# Fitting a minibinder to the helices of a hemerythrin domain

A leucine on one target helix lay within reach of four side chains from two helices of the starting binder, making it the hub of the site. The target was the hemerythrin HHE cation binding domain from Saliniramus, and the binder was a 70-residue helical miniprotein.

Target sequence: MIDDIPFLDDETRPRAPAIPDATEADRAHGRRLSLFHRFHLQQMATIARAISALEQGTGDAAALAREIGDMAMLDNFRRVGTLCGQECQMLTLHHTIEDQEIFPRLREQSAGLRAVIDRLSQEHEIVHTLLERLEQAAIAIMRTPSPQALKDVRAVFDALHAVVASHFGYEENELAEALGYYRVPL

Starting binder: MSFIERIKKLAEKILEAKEELVEEYPYTADRETDLEMFNKIYDYLKSKGVNVTKTEADFGLEYYMFFLNQ

Predicted starting complex, target first:
């Protein structure tokens, strides 16, 4: 856990008002957003596996330091950095689409949706802070592969992964019906 | 045509123009650069007669970046 980045807690999250006239087709339309969320989560699973493989390939810090001198091992550390950097770019792009094209169309539909949208946008800022930190850790591990650089990436990545999974779940649960009912283009 | 099939086709059109559009896209986590690229992609697709919404064009770029961009 990164101490200065709060976990997102369901107890503080507003809920979208029910839309009695919404249909299953409306909800199915809104769930299209989950497709892109799955792409991000799949990428994060790949990152998690790459980090774990390096951690399990070493018995202690001294063994890891000796293995880092191996050119193949250096490339593996740099691959972790590359994967993290790519996801930072992709997730920033994804949230920018939501903030600019999707959320404004819902925010004005009701006070309840405005509350949910404002909270989702606040959560985007928390995610962005973590993405900036992951980007810096990725640059560091690519520049100077080391056991400490790997630990730094792991710490930031785990915090980001947990926050993103929670955020996607909240967004999907609260917005699918409204996205379809209000005809938000997806 | 399904949603994902439509998005894939948009991404393929973006790939056709990658040296004009995407090679100039800075691969950084920067919201303002993203907004500029979204507008550039949308304008390109409209100039080719593609009937798309801004949102569809944006998701086309996201798909392109995940699966077609090297």
């Amino acid at each position: 856990m990164i101490d200065d980045i709060p976990f997102l807690d369901d107890e503080t999250r507003p809920r979208a008002p029910a839309i009695p006239d919404a249909t299953e087709a409306d909800r199915a339309h809104g769930r299209r957003l989950s497709l892109f969320h799955r792409f991000h989560l799949q990428q994060m699973a790949t990152i998690a596996r790459a980090i774990s493989a390096l951690e399990q390939g070493t018995g202690d810090a001294a063994a890891l330091a000796r293995e880092i001198g191996d050119m193949a091992m250096l490339d593996n550390f740099r691959r972790v950095g590359t994967l993290c950097g790519q996801e930072c770019q992709m997730l920033t792009l994804h949230h920018t689409i939501e903030d600019q094209e999707i959320f404004p169309r819902l925010r004005e539909q009701s006070a309840g949706l405005r509350a949910v949208i404002d909270r989702l946008s606040q959560e985007h800022e928390i995610v962005h802070t973590l993405l900036e930190r992951l980007e810096q850790a990725a640059i560091a591990i690519m520049r100077t592969p080391s056991p400490q650089a790997l630990k730094d990436v792991r710490a930031v990545f785990d915090a980001l992964h947990a926050v993103v999974a929670s955020h996607f779940g909240y967004e999907e649960n609260e917005l699918a019906e409204a996205l379809g009912y209000y005809r938000v283009p997806l | 045509m399904s949603f994902i099939e439509r998005i894939k086709k948009l991404a393929e059109k973006i790939l056709e123009a990658k040296e004009e559009l995407v090679e100039e896209y800075p691969y950084t986590a920067d919201r303002e650069t993203d907004l500029e690229m979204f507008n550039k992609i949308y304008d390109y697709l409209k100039s080719k007669g593609v009937n798309v919404t801004k949102t569809e064009a944006d998701f086309g770029l996201e798909y392109y970046m995940f699966f077609l961009n090297q």

All structures and binding changes were computed, and none was checked by experiment. Each variant was built from and compared with the reference, the best design up to that point. Mutated residues always belong to the binder, and their contact partners, including that leucine, Leu93, to the target.

## Helix 3 and the surrounding aromatic contacts

The first variant changed Leu61, which rested on Leu93, to Gly, and Phe66, which met Phe39, His40 and Met90, to His. It was predicted to destabilize the complex. No reliable pose emerged, perhaps because both mutations removed nonpolar surface.

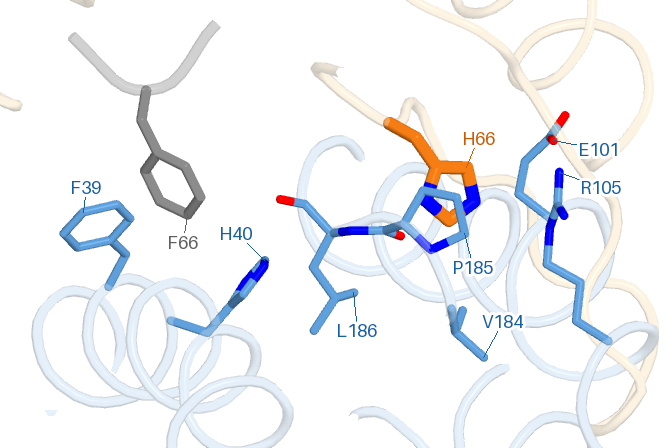
Phe66 to His near target Phe39 and His40, with the old side chain gray, the new one orange and target residues blue. Here and below, any dashes link polar atoms that lie close in one sampled model; the text goes by what most predictions agree on, which may be fewer bonds.

Next came Phe3 to Val, Asp58 to Gly and Phe67 to Trp. Phe3 had touched Arg32, Phe36 and Leu186, Asp58 had met Ile97 near the like-charged Glu101, and Phe67 had leaned on Phe39. Predicted stability was essentially unchanged. The binder sat differently, with Val3 on Gln89 and Glu135, Trp67 on Met90 and Gly58 free, so new contacts may have offset lost ones.

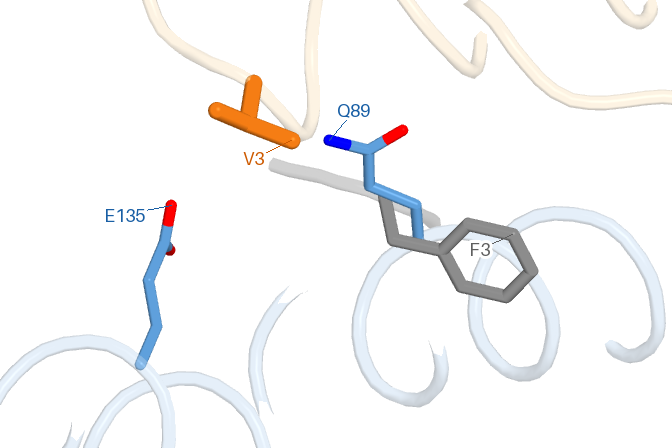
Phe3 to Val, with target Gln89 and Glu135.

Phe38, lying across Leu93, Thr96 and Ile97, became Val, while Phe66 became Leu. The pair was predicted to destabilize the complex strongly. The binder's placement was uncertain, and the smaller side chains may have underfilled both patches.

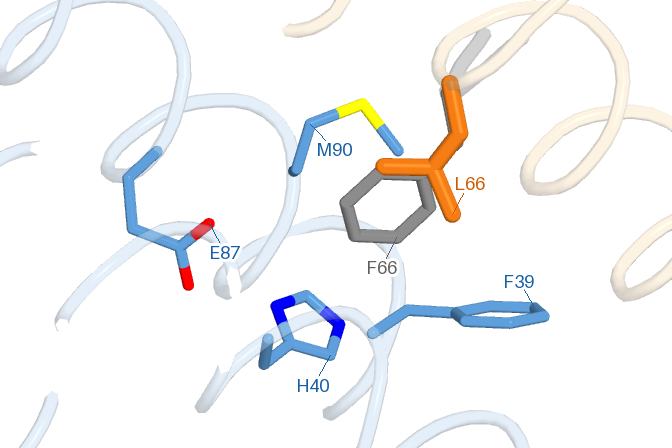
Phe66 to Leu, with target Phe39, His40 and Met90.

Another variant changed both Phe38 and Phe66 to Tyr, and Phe59, nestled among Leu33, Phe36, Ile97, Ile102 and Leu186, to Leu. Modelling indicated a destabilized complex with no dependable pose. Burying a hydroxyl without a partner is costly, which may have contributed.

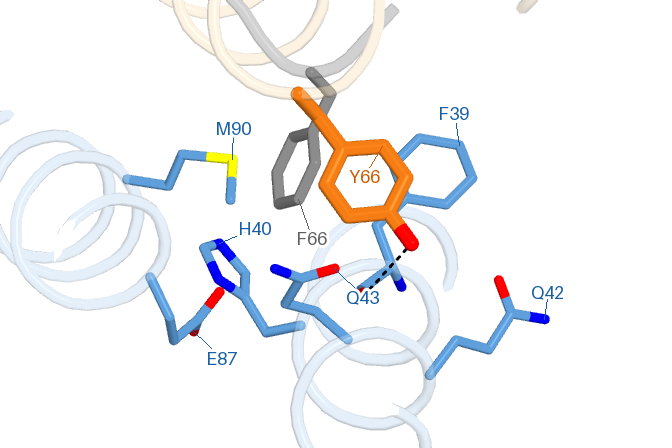
Phe66 to Tyr, with target Phe39, His40 and Met90.

Phe66 to Met and Phe67 to Ile replaced two rings that touched Phe39. Together they were predicted to destabilize the complex. The pose was unresolved, possibly for want of aromatic packing.

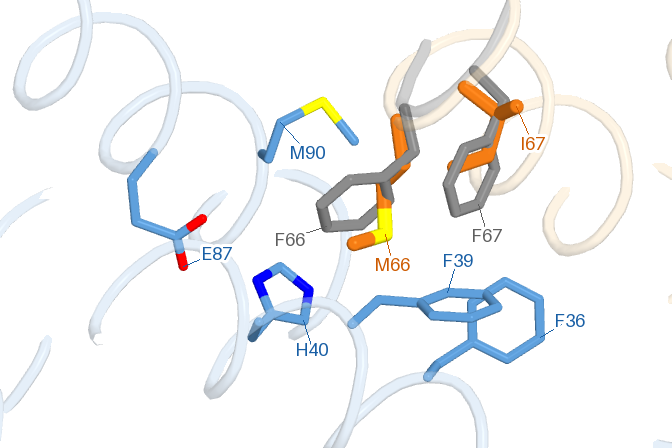
Phe66 to Met and Phe67 to Ile, with target Phe36, Phe39 and Met90.

## The polar rim

Arg6, near the like-charged Arg32, became Trp; Tyr27, on Gln89, became Phe; and Phe67, on Phe39, became Val. Strong destabilization was predicted. Without a trustworthy pose, the contacts could not explain it.

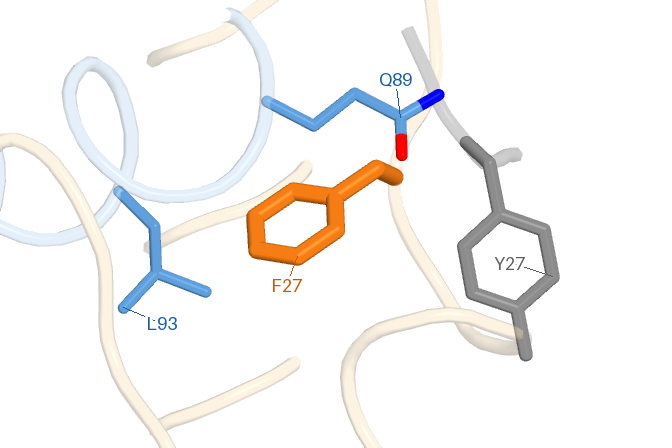
Tyr27 to Phe, with target Gln89 and Leu93.

Arg6 to Lys was combined with Lys54 to Asp and Tyr63 to Leu. Lys54 had formed a salt bridge with Glu101, while Tyr63 had only grazed Phe36 and Phe39. These mutations were predicted to destabilize the complex greatly. No clear pose emerged, but placing an acid opposite Glu101 plausibly turned attraction into repulsion.

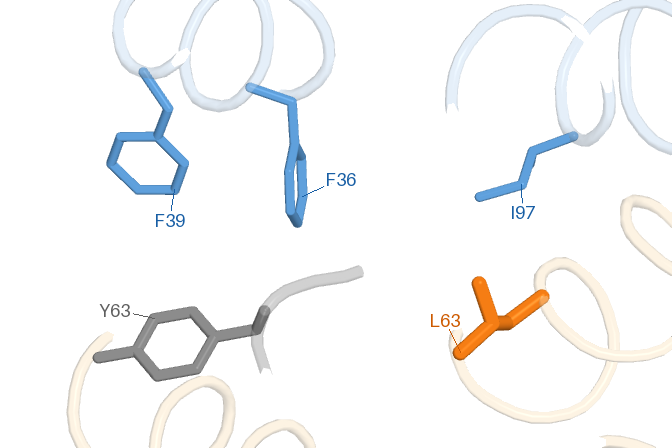
Tyr63 to Leu, with target Phe36, Phe39 and Ile97.

Ile4, on target Leu35, became Glu; Ala29, on Thr92, became Ser; and the binder's own Leu35, on Thr96 and Gln100, became His. This set was predicted to stabilize the complex strongly, and the variant replaced the starting design as the reference. Glu4 kept the old contact, Ser29 hydrogen-bonded to Glu135, and His35 to Gln100. Pairing polar side chains with polar partners probably helped, even though binder Leu61 left Leu93.

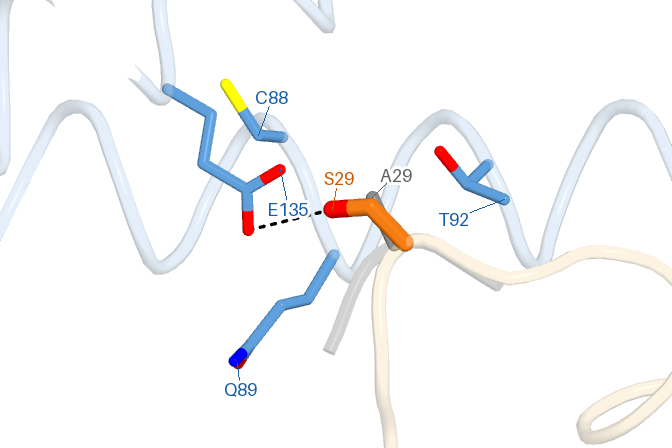
Ala29 to Ser, with target Gln89, Thr92 and Glu135.

## Around the target's Phe36 and C terminus

Phe3, then touching Arg32, Leu35, Phe36 and Leu186, became Tyr, alongside Tyr64 to Phe and Gln70 to Arg at positions without lasting contacts. The prediction was a large stabilization, and all three mutations were carried forward. Tyr3 left Phe36 but hydrogen-bonded to the Leu186 backbone, while the other two stayed off the target. The binder also shifted, gaining a salt bridge from Glu4 to target Arg38 and a hydrogen bond from its Pro26 backbone to Gln89. The new hydroxyl was a plausible contributor, though never tested alone.

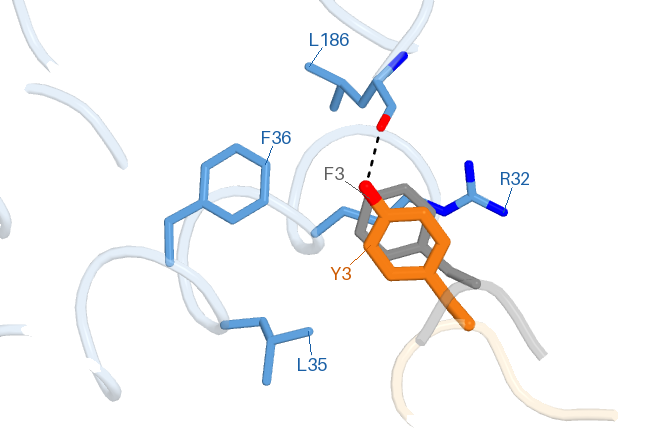
Phe3 to Tyr, with target Arg32, Leu35, Phe36 and Leu186.

In this reference, Phe38 touched Leu93 and Ile97, Phe59 touched Phe36, and Phe67 touched Phe39 and Gln42. Changing them to Tyr, Ile and Tyr, respectively, was predicted to destabilize the complex severely. Ile59 reached Phe36 and Leu186, but neither tyrosine held a contact, and the binder shifted and lost the Glu4 salt bridge. The hydroxyls may have suited these largely nonpolar surfaces poorly.

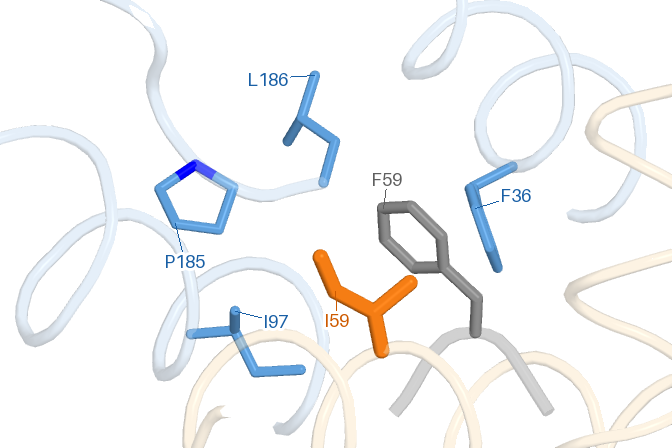
Phe59 to Ile, with target Phe36, Ile97 and Leu186.

Glu4, partnered with target Leu35 and Arg38, returned to Ile; Ala17, outside the interface, became Gly; and Phe59, on Phe36, became Gln. The modelled complex was greatly destabilized and its pose uncertain. Losing the salt bridge, or loosening helix 1 with glycine, could have been responsible.

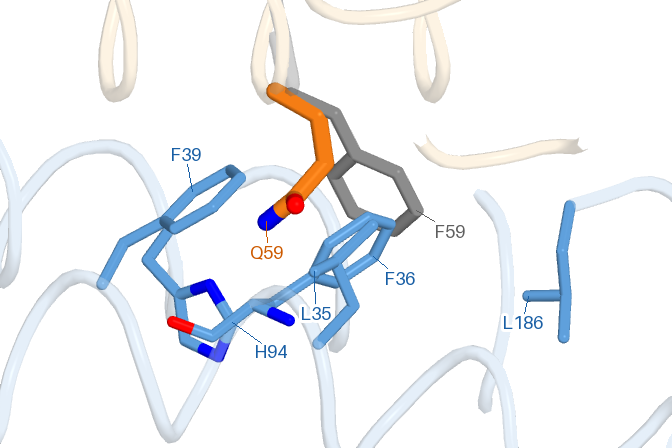
Phe59 to Gln, with target Phe36, His94 and Leu186.

## Helix 2 against the target's Leu93

Asp34, by then on Gln89, became Ala, and Phe38, on Leu93 and Ile97, became Ile. The two were predicted to stabilize the complex and entered the reference. Ala34 settled against Thr92, Leu93 and Thr96, and Ile38 covered Leu93, Thr96 and Ile97. Compact nonpolar side chains apparently fitted this helix well enough to outweigh losing the Glu4 salt bridge.

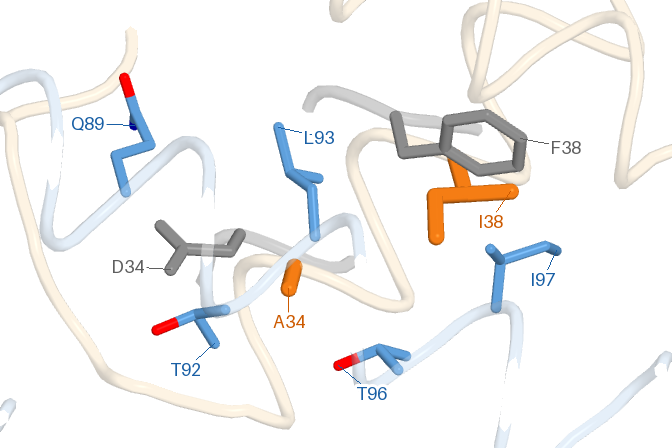
Asp34 to Ala and Phe38 to Ile, with target Thr92, Leu93, Thr96 and Ile97.

Glu4, on target Leu35, then became Asn; His35, bonded to Gln100, became Lys; and Ile38 became Leu. Destabilization was predicted. Asn4 only brushed its partner, Lys35 touched Gln100 without a hydrogen bond, and Leu38 missed Thr96, suggesting that side-chain shape mattered as well as polarity.

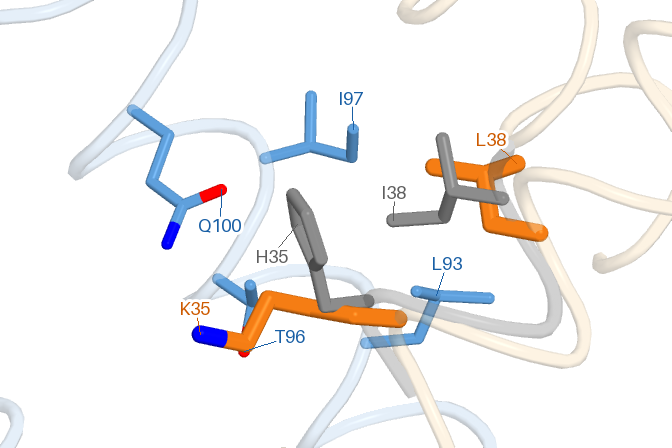
Ile38 to Leu and His35 to Lys, with target Leu93, Thr96, Ile97 and Gln100.

Pro26, whose backbone bonded to Gln89, became Trp; Ala34, against Thr92, Leu93 and Thr96, became Phe; and Phe67, on Phe39, became Leu. These were predicted to destabilize the complex sharply. Trp26 kept the backbone bond, but Phe34 traded Thr96 for Gln89, Leu67 lost contact, and binder Tyr27 left Gly85 and Gln86. The added bulk may have displaced the binder's loop.

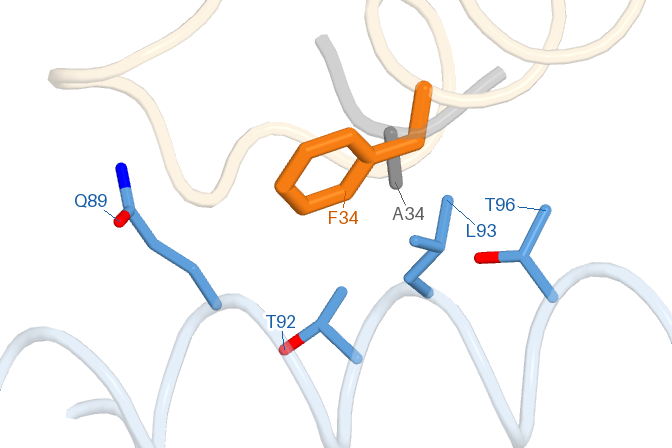
Ala34 to Phe, with target Gln89, Thr92, Leu93 and Thr96.

Glu4, on target Leu35, was changed to Tyr, and Arg31, which paired with Glu125 and lay on His128, to Gln. Computed stability stayed about level. Tyr4 skimmed Leu35 and Phe39, and Gln31 retained only His128, so the salt bridge seemed dispensable.

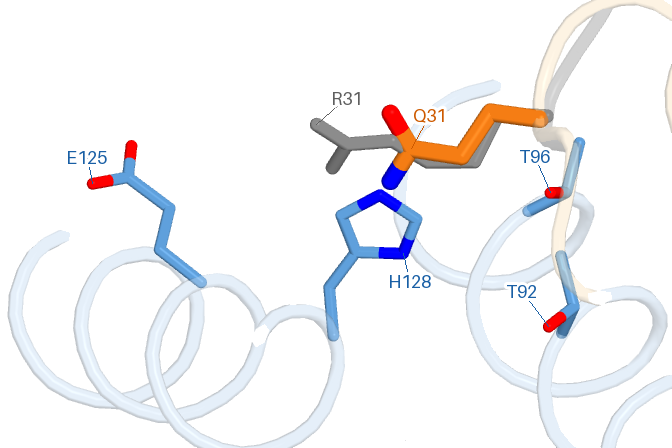
Arg31 to Gln, with target Glu125 and His128.

## The binder's loop and the contacts near target Phe36 and Phe39

Pro26, at Gln89, became Arg, while Phe66, among Phe39, His40, Gln43 and Met90, became Lys. This pairing was predicted to destabilize the complex. Arg26 lost the backbone bond and Lys66 kept only Phe39, probably because a flexible, charged chain could not replace a broad ring.

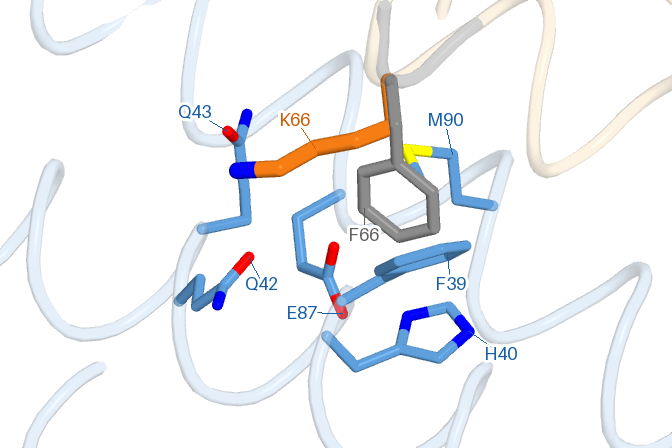
Phe66 to Lys, with target Phe39, His40, Gln43 and Met90.

Tyr3 to Phe and His35 to Leu removed the groups bonded to Leu186 and Gln100, and Asp58, on Leu93 and Ile97, became Leu. Little net change was predicted. Phe3 lost Leu186, binder Leu35 moved to Thr96, and Leu58 kept both neighbours. A better nonpolar match at position 58 may have balanced the missing hydrogen bonds.

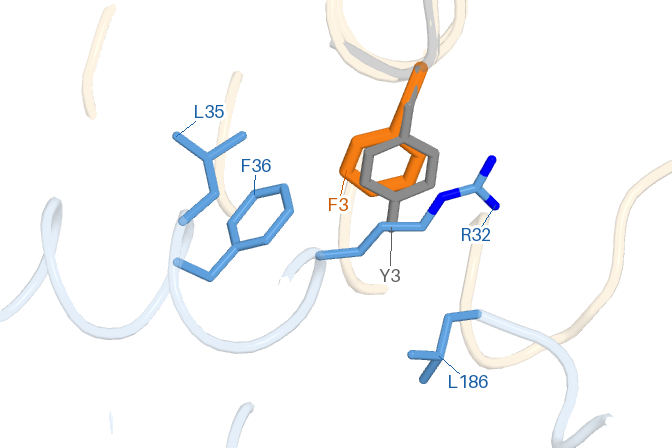
Tyr3 to Phe, with target Arg32, Leu35, Phe36 and Leu186.

Tyr27, which touched Gly85 and hydrogen-bonded to Gln86, became Lys, and Phe59, against Leu33, Phe36 and Leu186, became Asn. The complex was predicted to be about as stable as the reference. Lys27 kept the packing without the bond, while Asn59 met Phe36 and bonded to the Leu186 backbone, perhaps compensating for the lost ring.

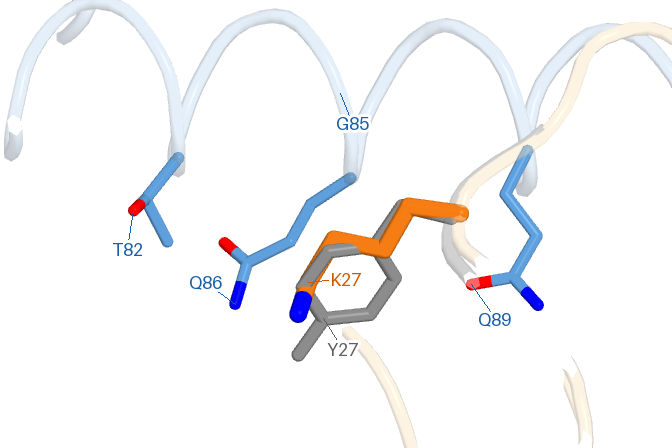
Tyr27 to Lys, with target Gly85 and Gln86.

## The interface as a whole

The best design carried Phe3 to Tyr, Ile4 to Glu, Ala29 to Ser, Asp34 to Ala, Leu35 to His, Phe38 to Ile, Tyr64 to Phe and Gln70 to Arg. Its interface was modelled with confidence, and its complex was predicted to be far more stable than the starting one.

Final binder: MSYEERIKKLAEKILEAKEELVEEYPYTSDRETAHEMINKIYDYLKSKGVNVTKTEADFGLEYFMFFLNR

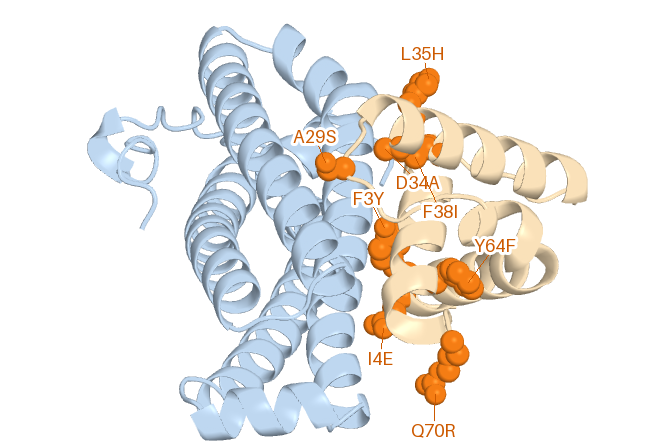
The final complex, with the target pale blue, the binder pale orange and side chains that differ from the start as orange spheres.

Because mutations always came in groups, the preferences of single positions remain inferences. Against target Leu93, Thr96 and Ile97, the predictions favored a small nonpolar residue at binder position 34 and Ile at 38. Beside target Phe39 they favored Phe at 66 and a nonpolar ring at 67. Around this core they favored hydrogen-bonding side chains: binder Tyr3 for the Leu186 backbone, Ser29 for Glu135 and His35 for Gln100. Binder Glu62 bonded to target His40 and His94 but was never varied.

The predictions tolerated Gln at binder position 31 and Asn at 59, each in one combination. They disfavored variants that replaced Phe66, or that put Tyr, Val or Leu at 38, a bulky ring at 34, Tyr or an aliphatic residue at 67, or an acid at 54 facing target Glu101.